Designing a minibinder against a tail assembly chaperone

A glycine lies in one of the helices of our target, a tail assembly chaperone. Having no side chain, it leaves the backbone exposed among hydrophobic and acidic neighbors. Facing this site is a helical minibinder of 84 residues.

The target sequence is: MAIAINLDDLRKKHPVAKTEFVLDGITFKVPAKLPMFVALKMGDEDALQDGLREWLGADQYELFSASDISTDEFQALFEALYGAGAGESVPSVS

The starting binder is: SPERRREKRRRSAEALRFLEENRGRLGDPAVIDELEAFLDRALPYYSDLRAFFARFMFRNLRADRDDPEVRELYYLFAVKVLKQ

Folding the sequences together gives this model.
């Protein structure tokens, strides 16, 4: 079945919600669903910093980039926020 | 190493060819299962972070394959990853 996709219509049905995580005692606010343009940049090693800045916004990016988050911690964070199981249970993170 | 980069390109090209030949069929579980096999062959040649995001997006495709927007967004993402 070929369906023409109108993203403006989908956005009206699914408004952007926010979620949070805590790192180094700071609460960060991010979209509850990973934006596609951010995901595309994160698949490109040359665009990773730009993807993170768009994901977090400039002020949060500066705070986030000052952390010593490890690659393993970063991956665990993304799985908790956006992984396939995220809608079934929320990890207990303060 | 030159051999590892050549193998990465070869395995990526195989996965990309399969993906392009099956655009529009990413709602079919059999196609998704076969795509996973191609990804399993290619992604060990990628950096840890890129392999992570590639598998992360693939799992999201599998979970929501009935949504045409999800299928098309995955296609665009995967083409970009595999062409690098």
């Amino acid at each position: 079945m070929a369906i023409a996709i109108n993203l403006d219509d989908l956005r009206k049905k699914h408004p952007v919600a926010k979620t949070e995580f805590v790192l180094d005692g700071i609460t960060f606010k991010v979209p509850a669903k990973l934006p596609m343009f951010v995901a595309l940049k994160m698949g490109d090693e040359d665009a990773l910093q730009d993807g993170l800045r768009e994901w977090l916004g400039a002020d949060q990016y500066e705070l986030f980039s000052a952390s010593d988050i490890s690659t393993d911690e970063f991956q665990a964070l993304f799985e908790a926020l956006y992984g396939a199981g995220a809608g079934e249970s929320v990890p207990s993170v303060s | 190493s030159p051999e590892r980069r050549r193998e990465k390109r070869r395995r990526s090209a195989e996965a990309l060819r399969f993906l392009e030949e099956n655009r529009g069929r990413l709602g079919d579980p059999a196609v998704i299962d076969e795509l996973e096999a191609f990804l399993d062959r290619a992604l060990p040649y990628y950096s840890d972070l890129r392999a992570f995001f590639a598998r992360f997006m693939f799992r999201n495709l599998r979970a929501d394959r009935d949504d045409p927007e999800v299928r098309e967004l995955y296609y665009l993402f995967a083409v970009k990853v595999l062409k690098q």

The glycine is the target's Gly43. At the start, the binder's fourth helix covers it with Phe77 and Val81, while the third helix sets Phe52, Phe53 and Phe56 against a surface that includes the target's Phe74, Phe78 and Tyr82. Every structure and outcome here is a computer prediction, with binding judged from a model's rating of the interface and never measured. Each mutant is made from the best design so far, called the parent, and compared with it.

1. What happens if the binder's Phe52 goes to Asn and its Gln84 to Tyr? Predicted binding is reduced, and the parent stays. In the parent, Phe52 rests against the target's Gln75, Phe78 and Glu79, while Gln84, at the binder's tail, touches the target's Asp44. The model cannot place the mutant reliably. Trading a ring for a small polar group could cost hydrophobic contact, but either mutation may be responsible.

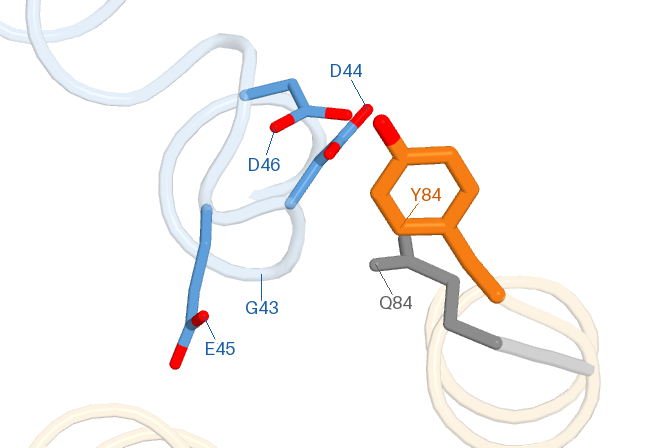
Gln84 to Tyr is laid onto the parent's pose near target Gly43, Asp44 and Glu45, with the old side chain gray, the new one orange and the target's residues blue. Throughout, dashed lines are the polar contacts of just the one model drawn; some don't hold up in repeat predictions, and the text doesn't count them.

2. How does Arg50 to Val, on the binder's third helix, fare? It is computed to be favorable, and this mutant becomes the parent. Arginine lies against the target's Glu45, whereas valine meets both Glu45 and Gly43. Elsewhere, binder Ser47 gains a backbone hydrogen bond to Glu45, and binder Leu49 and Phe53 reach the target's Thr71 and Leu48 respectively, although the tail leaves Asp44. A compact side chain may let the helix settle closer over the glycine.

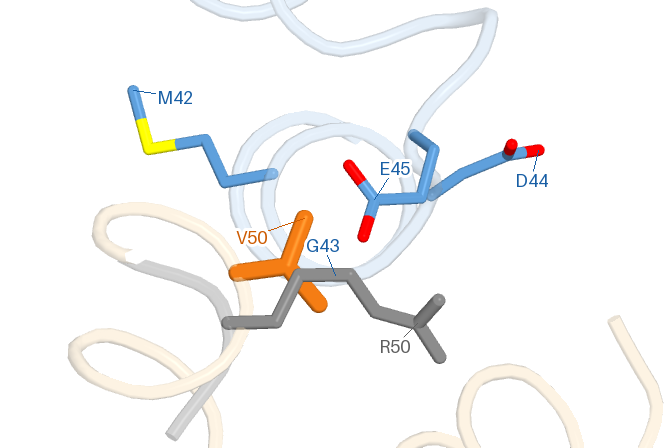
Arg50 to Val is shown beside target Met42, Gly43, Asp44 and Glu45.

3. What about Asn60 to Asp, farther along the same helix? The mutant is less likely to bind, by the model, and is set aside. Asparagine only grazes the target's Tyr82, Gly83 and Ala84, and with aspartate no dependable arrangement emerges. Since the shape hardly changes, the likely trouble is a negative charge, or the loss of a hydrogen bond donor, near backbone carbonyls.

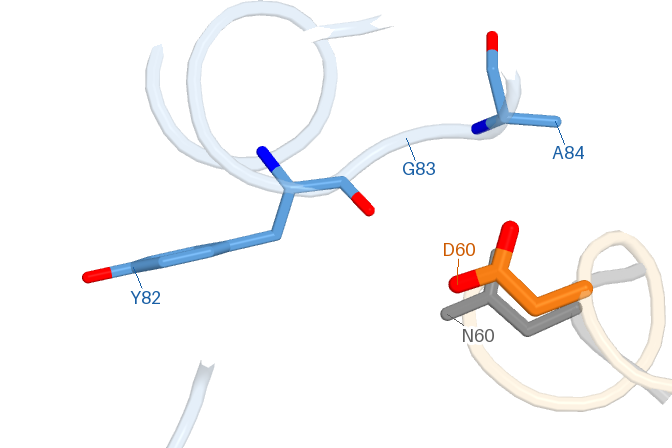
Asn60 to Asp is laid onto the parent's pose by target Tyr82, Gly83 and Ala84.

4. Suppose the binder takes Asp48 to Glu together with Met57 to Phe: what follows? Predicted binding is improved, and both mutations are carried forward. Methionine touches the target's Ala39, and phenylalanine extends that contact to Leu34, a good chemical match for a ring. Asp48 merely brushes the target's Gln75, while the longer glutamate rests on Thr71, though close to the like charge of the target's Asp72. The binder's tail also regains Asp44. Both mutations add contact, so we cannot divide the credit.

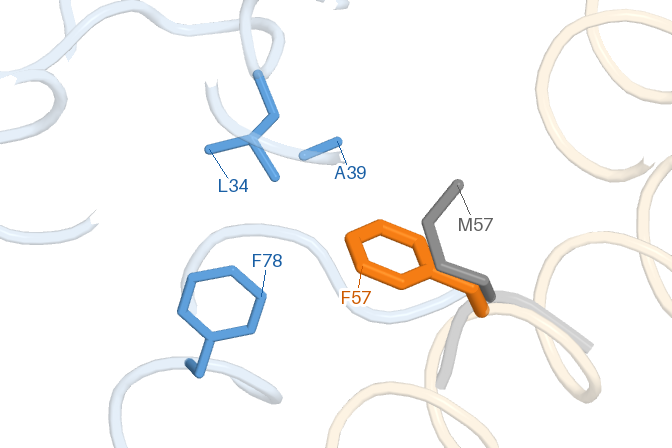
Met57 to Phe appears with target Leu34, Ala39 and Phe78.

5. Does it matter if the binder's last residue is shortened, Gln84 to Asn? The mutation is computed to be unfavorable, so glutamine stays. Both amides form hydrogen bonds to the backbone of the target's Gly43 and Glu45, and both lie against Asp44 and Glu45. The contacts do not explain the difference.

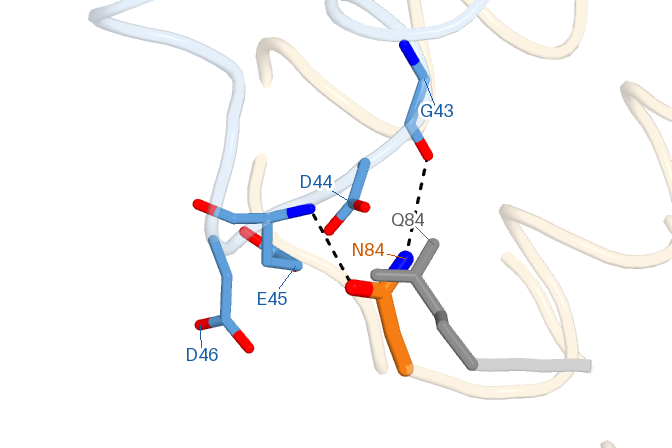
Gln84 to Asn is shown along target Gly43, Asp44, Glu45 and Asp46.

6. What would you expect from Ser47 to Gln with Phe56 to Trp? This binder is far less likely to bind, by the model, and neither mutation is kept. The parent's Ser47, in a loop, hydrogen bonds to the target's Glu45 through both backbone and side chain. Its Phe56 nestles among the target's Phe78, Glu79, Tyr82 and Gly83. The mutant finds no convincing position on the target. Tryptophan may be too bulky for that niche, but the loop mutation could contribute.

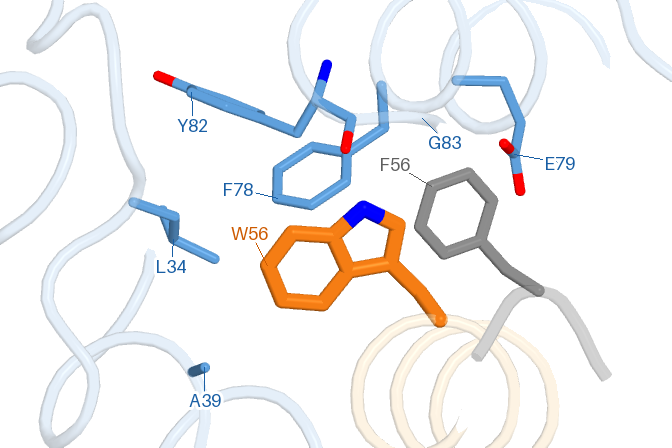
Phe56 to Trp is drawn among target Leu34, Ala39, Phe78, Glu79, Tyr82 and Gly83.

7. Returning to binder position 60, what does Asn60 to Gln do? Predicted binding is essentially unchanged, and the parent keeps asparagine. In this parent Asn60 has no lasting contact, while the longer glutamine reaches the backbone of the target's Tyr82 and forms a hydrogen bond. Such a bond may gain little because it replaces bonds to water.

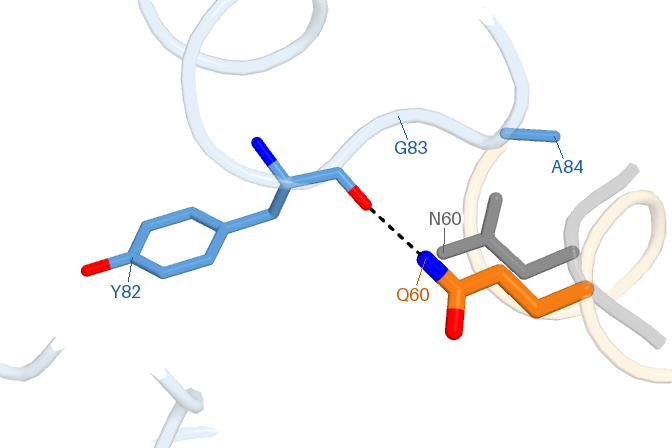
Asn60 to Gln appears next to target Tyr82, Gly83 and Ala84.

8. And if the binder's third helix receives both Val50 to Gln and Phe52 to Tyr? The pair is computed to be strongly unfavorable and is dropped. Valine sits over the target's Gly43 and Glu45, and phenylalanine against its Gln75, Phe78 and Glu79, but the mutant's placement is too uncertain to read. Each mutation adds size and polarity at a contact, so crowding or burial of a polar group is plausible at either position.

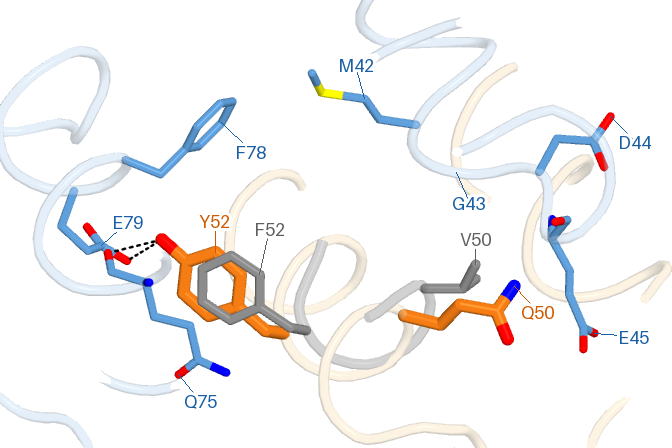
Val50 to Gln and Phe52 to Tyr are shown with target Gly43, Glu45, Gln75, Phe78 and Glu79.

9. Moving to the binder's fourth helix, what comes of Leu73 to Phe? The mutant is more likely to bind, by the model, and takes over as parent. Leucine touches the target's Met36, whereas phenylalanine lies across Ala39 and Leu40. The broader ring probably covers this hydrophobic helix face more fully, even though binder Gln84 no longer rests on the target's Asp44.

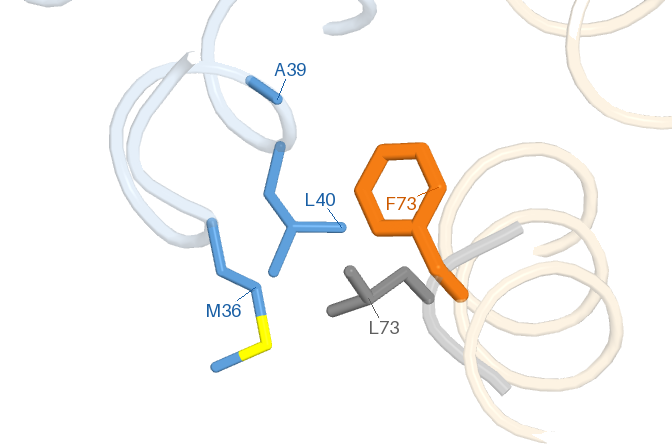
Leu73 to Phe faces target Met36, Ala39 and Leu40.

10. What is the effect of Ser47 to Gly in the binder's loop? Predicted binding stays about the same, and serine is retained. Glycine gives up the side chain's hydrogen bond to the target's Glu45 but preserves the one made by the backbone. Binder Lys80 also picks up contact with the target's Leu40. The serine hydroxyl seems to contribute little, unless that new contact offsets its loss.

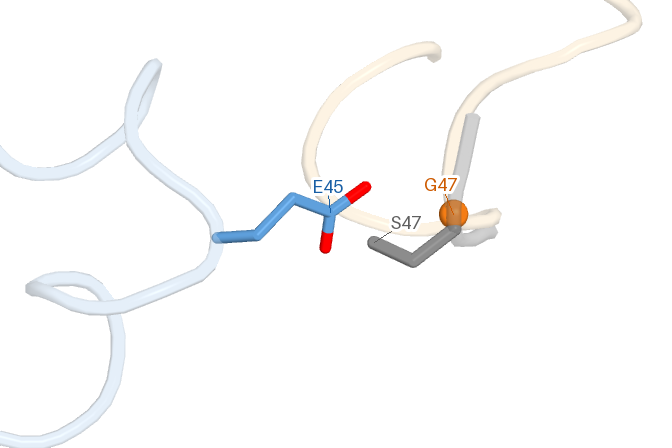
Ser47 to Gly is drawn beside target Glu45.

11. How does the binder respond to Phe77 to Leu? Predicted binding is sharply reduced, so the ring stays. From the fourth helix, phenylalanine spans the target's Ala39, Leu40, Met42 and Gly43. Leucine holds only Ala39 and Leu40, and the binder's neighboring Phe73 loses its own contact with Ala39. Hydrophobic character alone appears insufficient here: a flat ring can lie over the space beside the glycine, which leucine fails to reach.

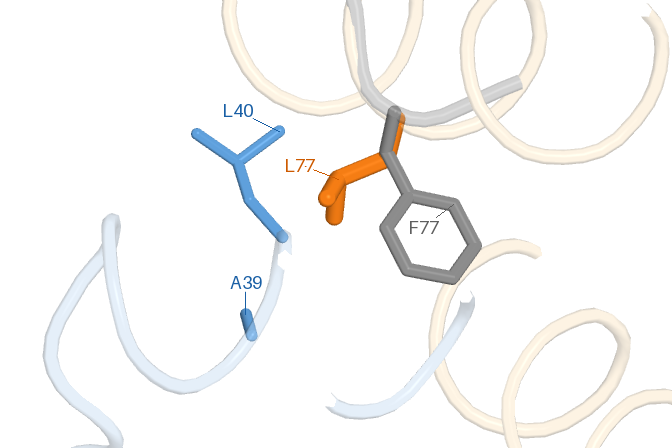
Phe77 to Leu is shown by target Ala39 and Leu40, with the parent laid onto the mutant's pose.

12. Where does Phe57 to Ile leave the binder? It is much less likely to bind, by the model, and the parent stands. Isoleucine keeps the target's Ala39 but loses Leu34, and binder Gln84 stops leaning on the target's Glu45. Like the original methionine, isoleucine misses a contact that the ring makes, which suggests that reaching Leu34 matters. Its branch near the backbone may also suit this spot poorly.

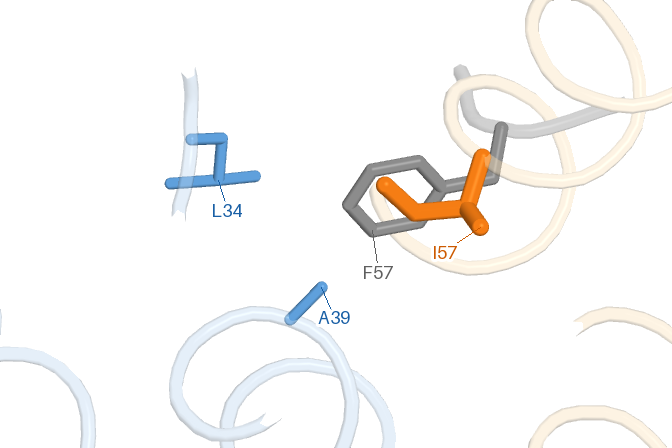
Phe57 to Ile appears with target Leu34 and Ala39.

13. What of the same exchange one turn earlier, Phe53 to Ile? It is computed to be unfavorable and is not adopted. The binder's phenylalanine fits among the target's Met42, Leu48, Phe74 and Phe78, while isoleucine touches only Met42 and Phe78. Binder Phe73 also slips off the target's Leu40. The shorter side chain presumably leaves part of this hydrophobic pocket empty.

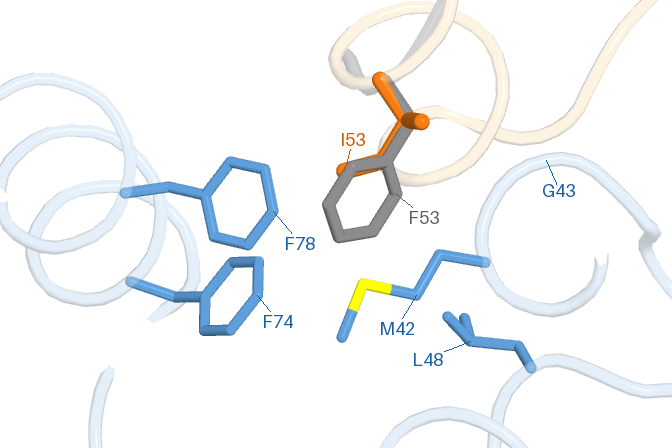
Phe53 to Ile is drawn among target Met42, Gly43, Leu48, Phe74 and Phe78.

14. Which way does Phe56 to Val move the prediction? Predicted binding is greatly reduced, and the binder keeps phenylalanine. The ring contacts the target's Phe78, Glu79, Tyr82 and Gly83, and with valine the model settles on no trustworthy complex. Because this mutation comes alone, it shows that position 56 is itself sensitive, probably because valine is too small to span that surface.

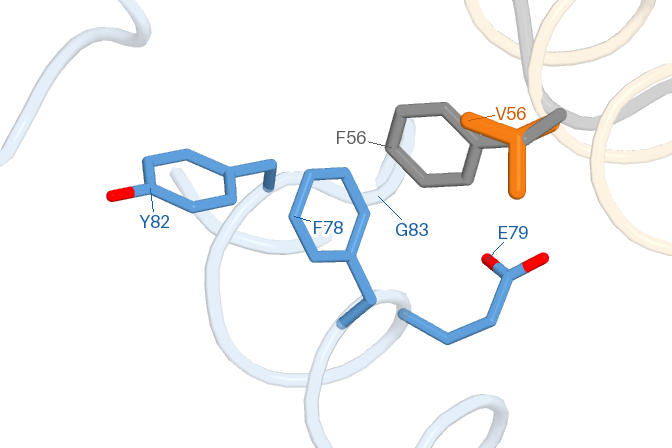
Phe56 to Val is laid onto the parent's pose against target Phe78, Glu79, Tyr82 and Gly83.

15. What happens when the binder combines Asn60 to Gln with Lys80 to Arg? The combination is computed to be favorable and becomes the parent. Where asparagine only skims the target, glutamine again bonds to the backbone of Tyr82. Lys80 has no persistent partner in this parent, but arginine lies along the target's Lys41 and Asp44 and forms a salt bridge with Asp44. Meanwhile, binder Phe53 and Gln84 ease off the target's Leu48 and Glu45 respectively. Glutamine alone makes little difference in an earlier parent, so arginine, with its long reach and broad charged group, is the likelier contributor, though the two may cooperate.

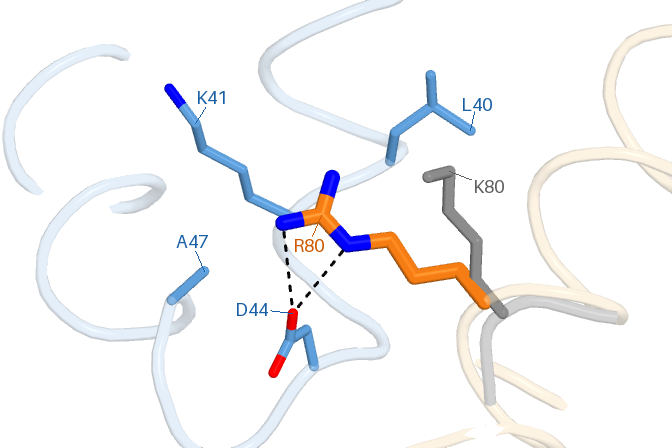
Lys80 to Arg is shown with target Leu40, Lys41, Asp44 and Ala47.

16. How does Phe57 to Thr compare with this parent? By the model, the mutant is less likely to bind, and it is discarded. The ring's contacts with the target's Leu34 and Ala39 disappear, and the small, polar threonine makes no stable replacement. Binder Arg80 loses the target's Lys41, while binder Phe77 gains Ala39. Lost hydrophobic coverage again seems the cause, though the contacts do not clearly explain why threonine costs less than isoleucine does in its own parent.

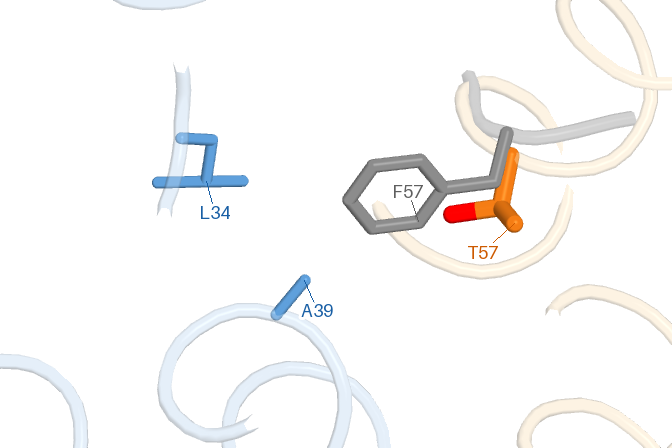
Phe57 to Thr is drawn near target Leu34 and Ala39.

17. What do Glu21 to Ala and Gln84 to Asn do together in the binder? Predicted binding is reduced, and neither is kept. Position 21, on the first helix, makes no regular contact with the target in either form. At the tail, glutamine's hydrogen bonds to the backbone of the target's Gly43 and Glu45 give way to a bond from asparagine to Asp44. Suspicion falls on asparagine, which is also unfavorable alone in mutant 5. There it keeps the backbone bonds, however, so their loss cannot be the whole explanation, and an effect of the alanine remains possible.

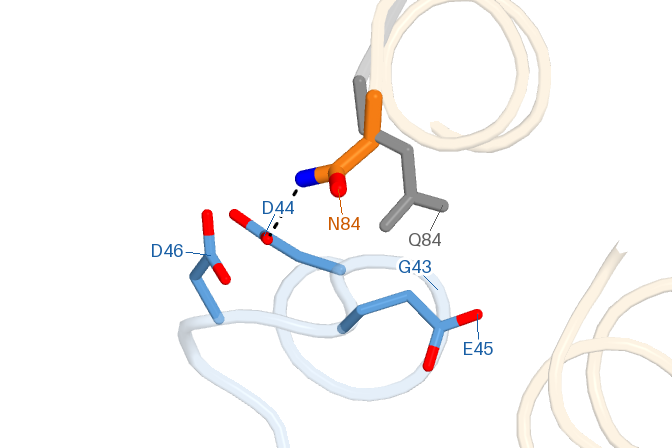
Gln84 to Asn appears beside target Gly43, Asp44, Glu45 and Asp46.

The best design overall is mutant 15, whose predicted binding is greatly improved over the start and whose interface is modelled with confidence. It carries Asp48 to Glu, Arg50 to Val, Met57 to Phe, Asn60 to Gln, Leu73 to Phe and Lys80 to Arg.

Its sequence is: SPERRREKRRRSAEALRFLEENRGRLGDPAVIDELEAFLDRALPYYSELVAFFARFFFRQLRADRDDPEVREFYYLFAVRVLKQ

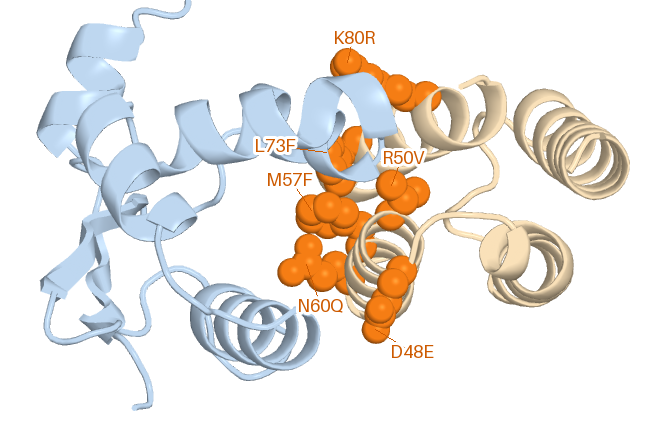
The whole final complex shows the target in pale blue and the binder in pale orange, with side chains that differ from the start as orange spheres.

So what does this target want from a binder? The predictions favor a broad face of phenylalanines. On the binder's third helix, Phe53 fills the pocket by the target's Met42, Phe74 and Phe78, Phe56 lies against its Phe78 and Tyr82, and Phe57 reaches its Leu34 and Ala39. Binder Phe52 adjoins them, although it is only ever changed alongside another residue. On the fourth helix, Phe73 and Phe77 cover the target's helix from Met36 to Gly43.

Around those rings, the predictions favor a compact valine at binder position 50 over the glycine, and glutamine at 84 along the nearby target backbone. They probably also favor arginine at 80, opposite the target's Asp44. Binder Arg59 pairs with the target's Glu79 in both the starting and final designs but is untested, while binder Glu48 and Gln60 show no established benefit of their own.

The model disfavors smaller side chains in place of the rings at binder positions 53, 56, 57 and 77, as well as aspartate at 60 and asparagine at 84. Glutamine at 47 or 50, asparagine or tyrosine at 52, tryptophan at 56 and tyrosine at 84 deserve caution, though each appears only in a double mutant. Adding or removing a single hydrogen bond at the edge can leave predicted binding unchanged, so the predictions favor securing the aromatic contacts first.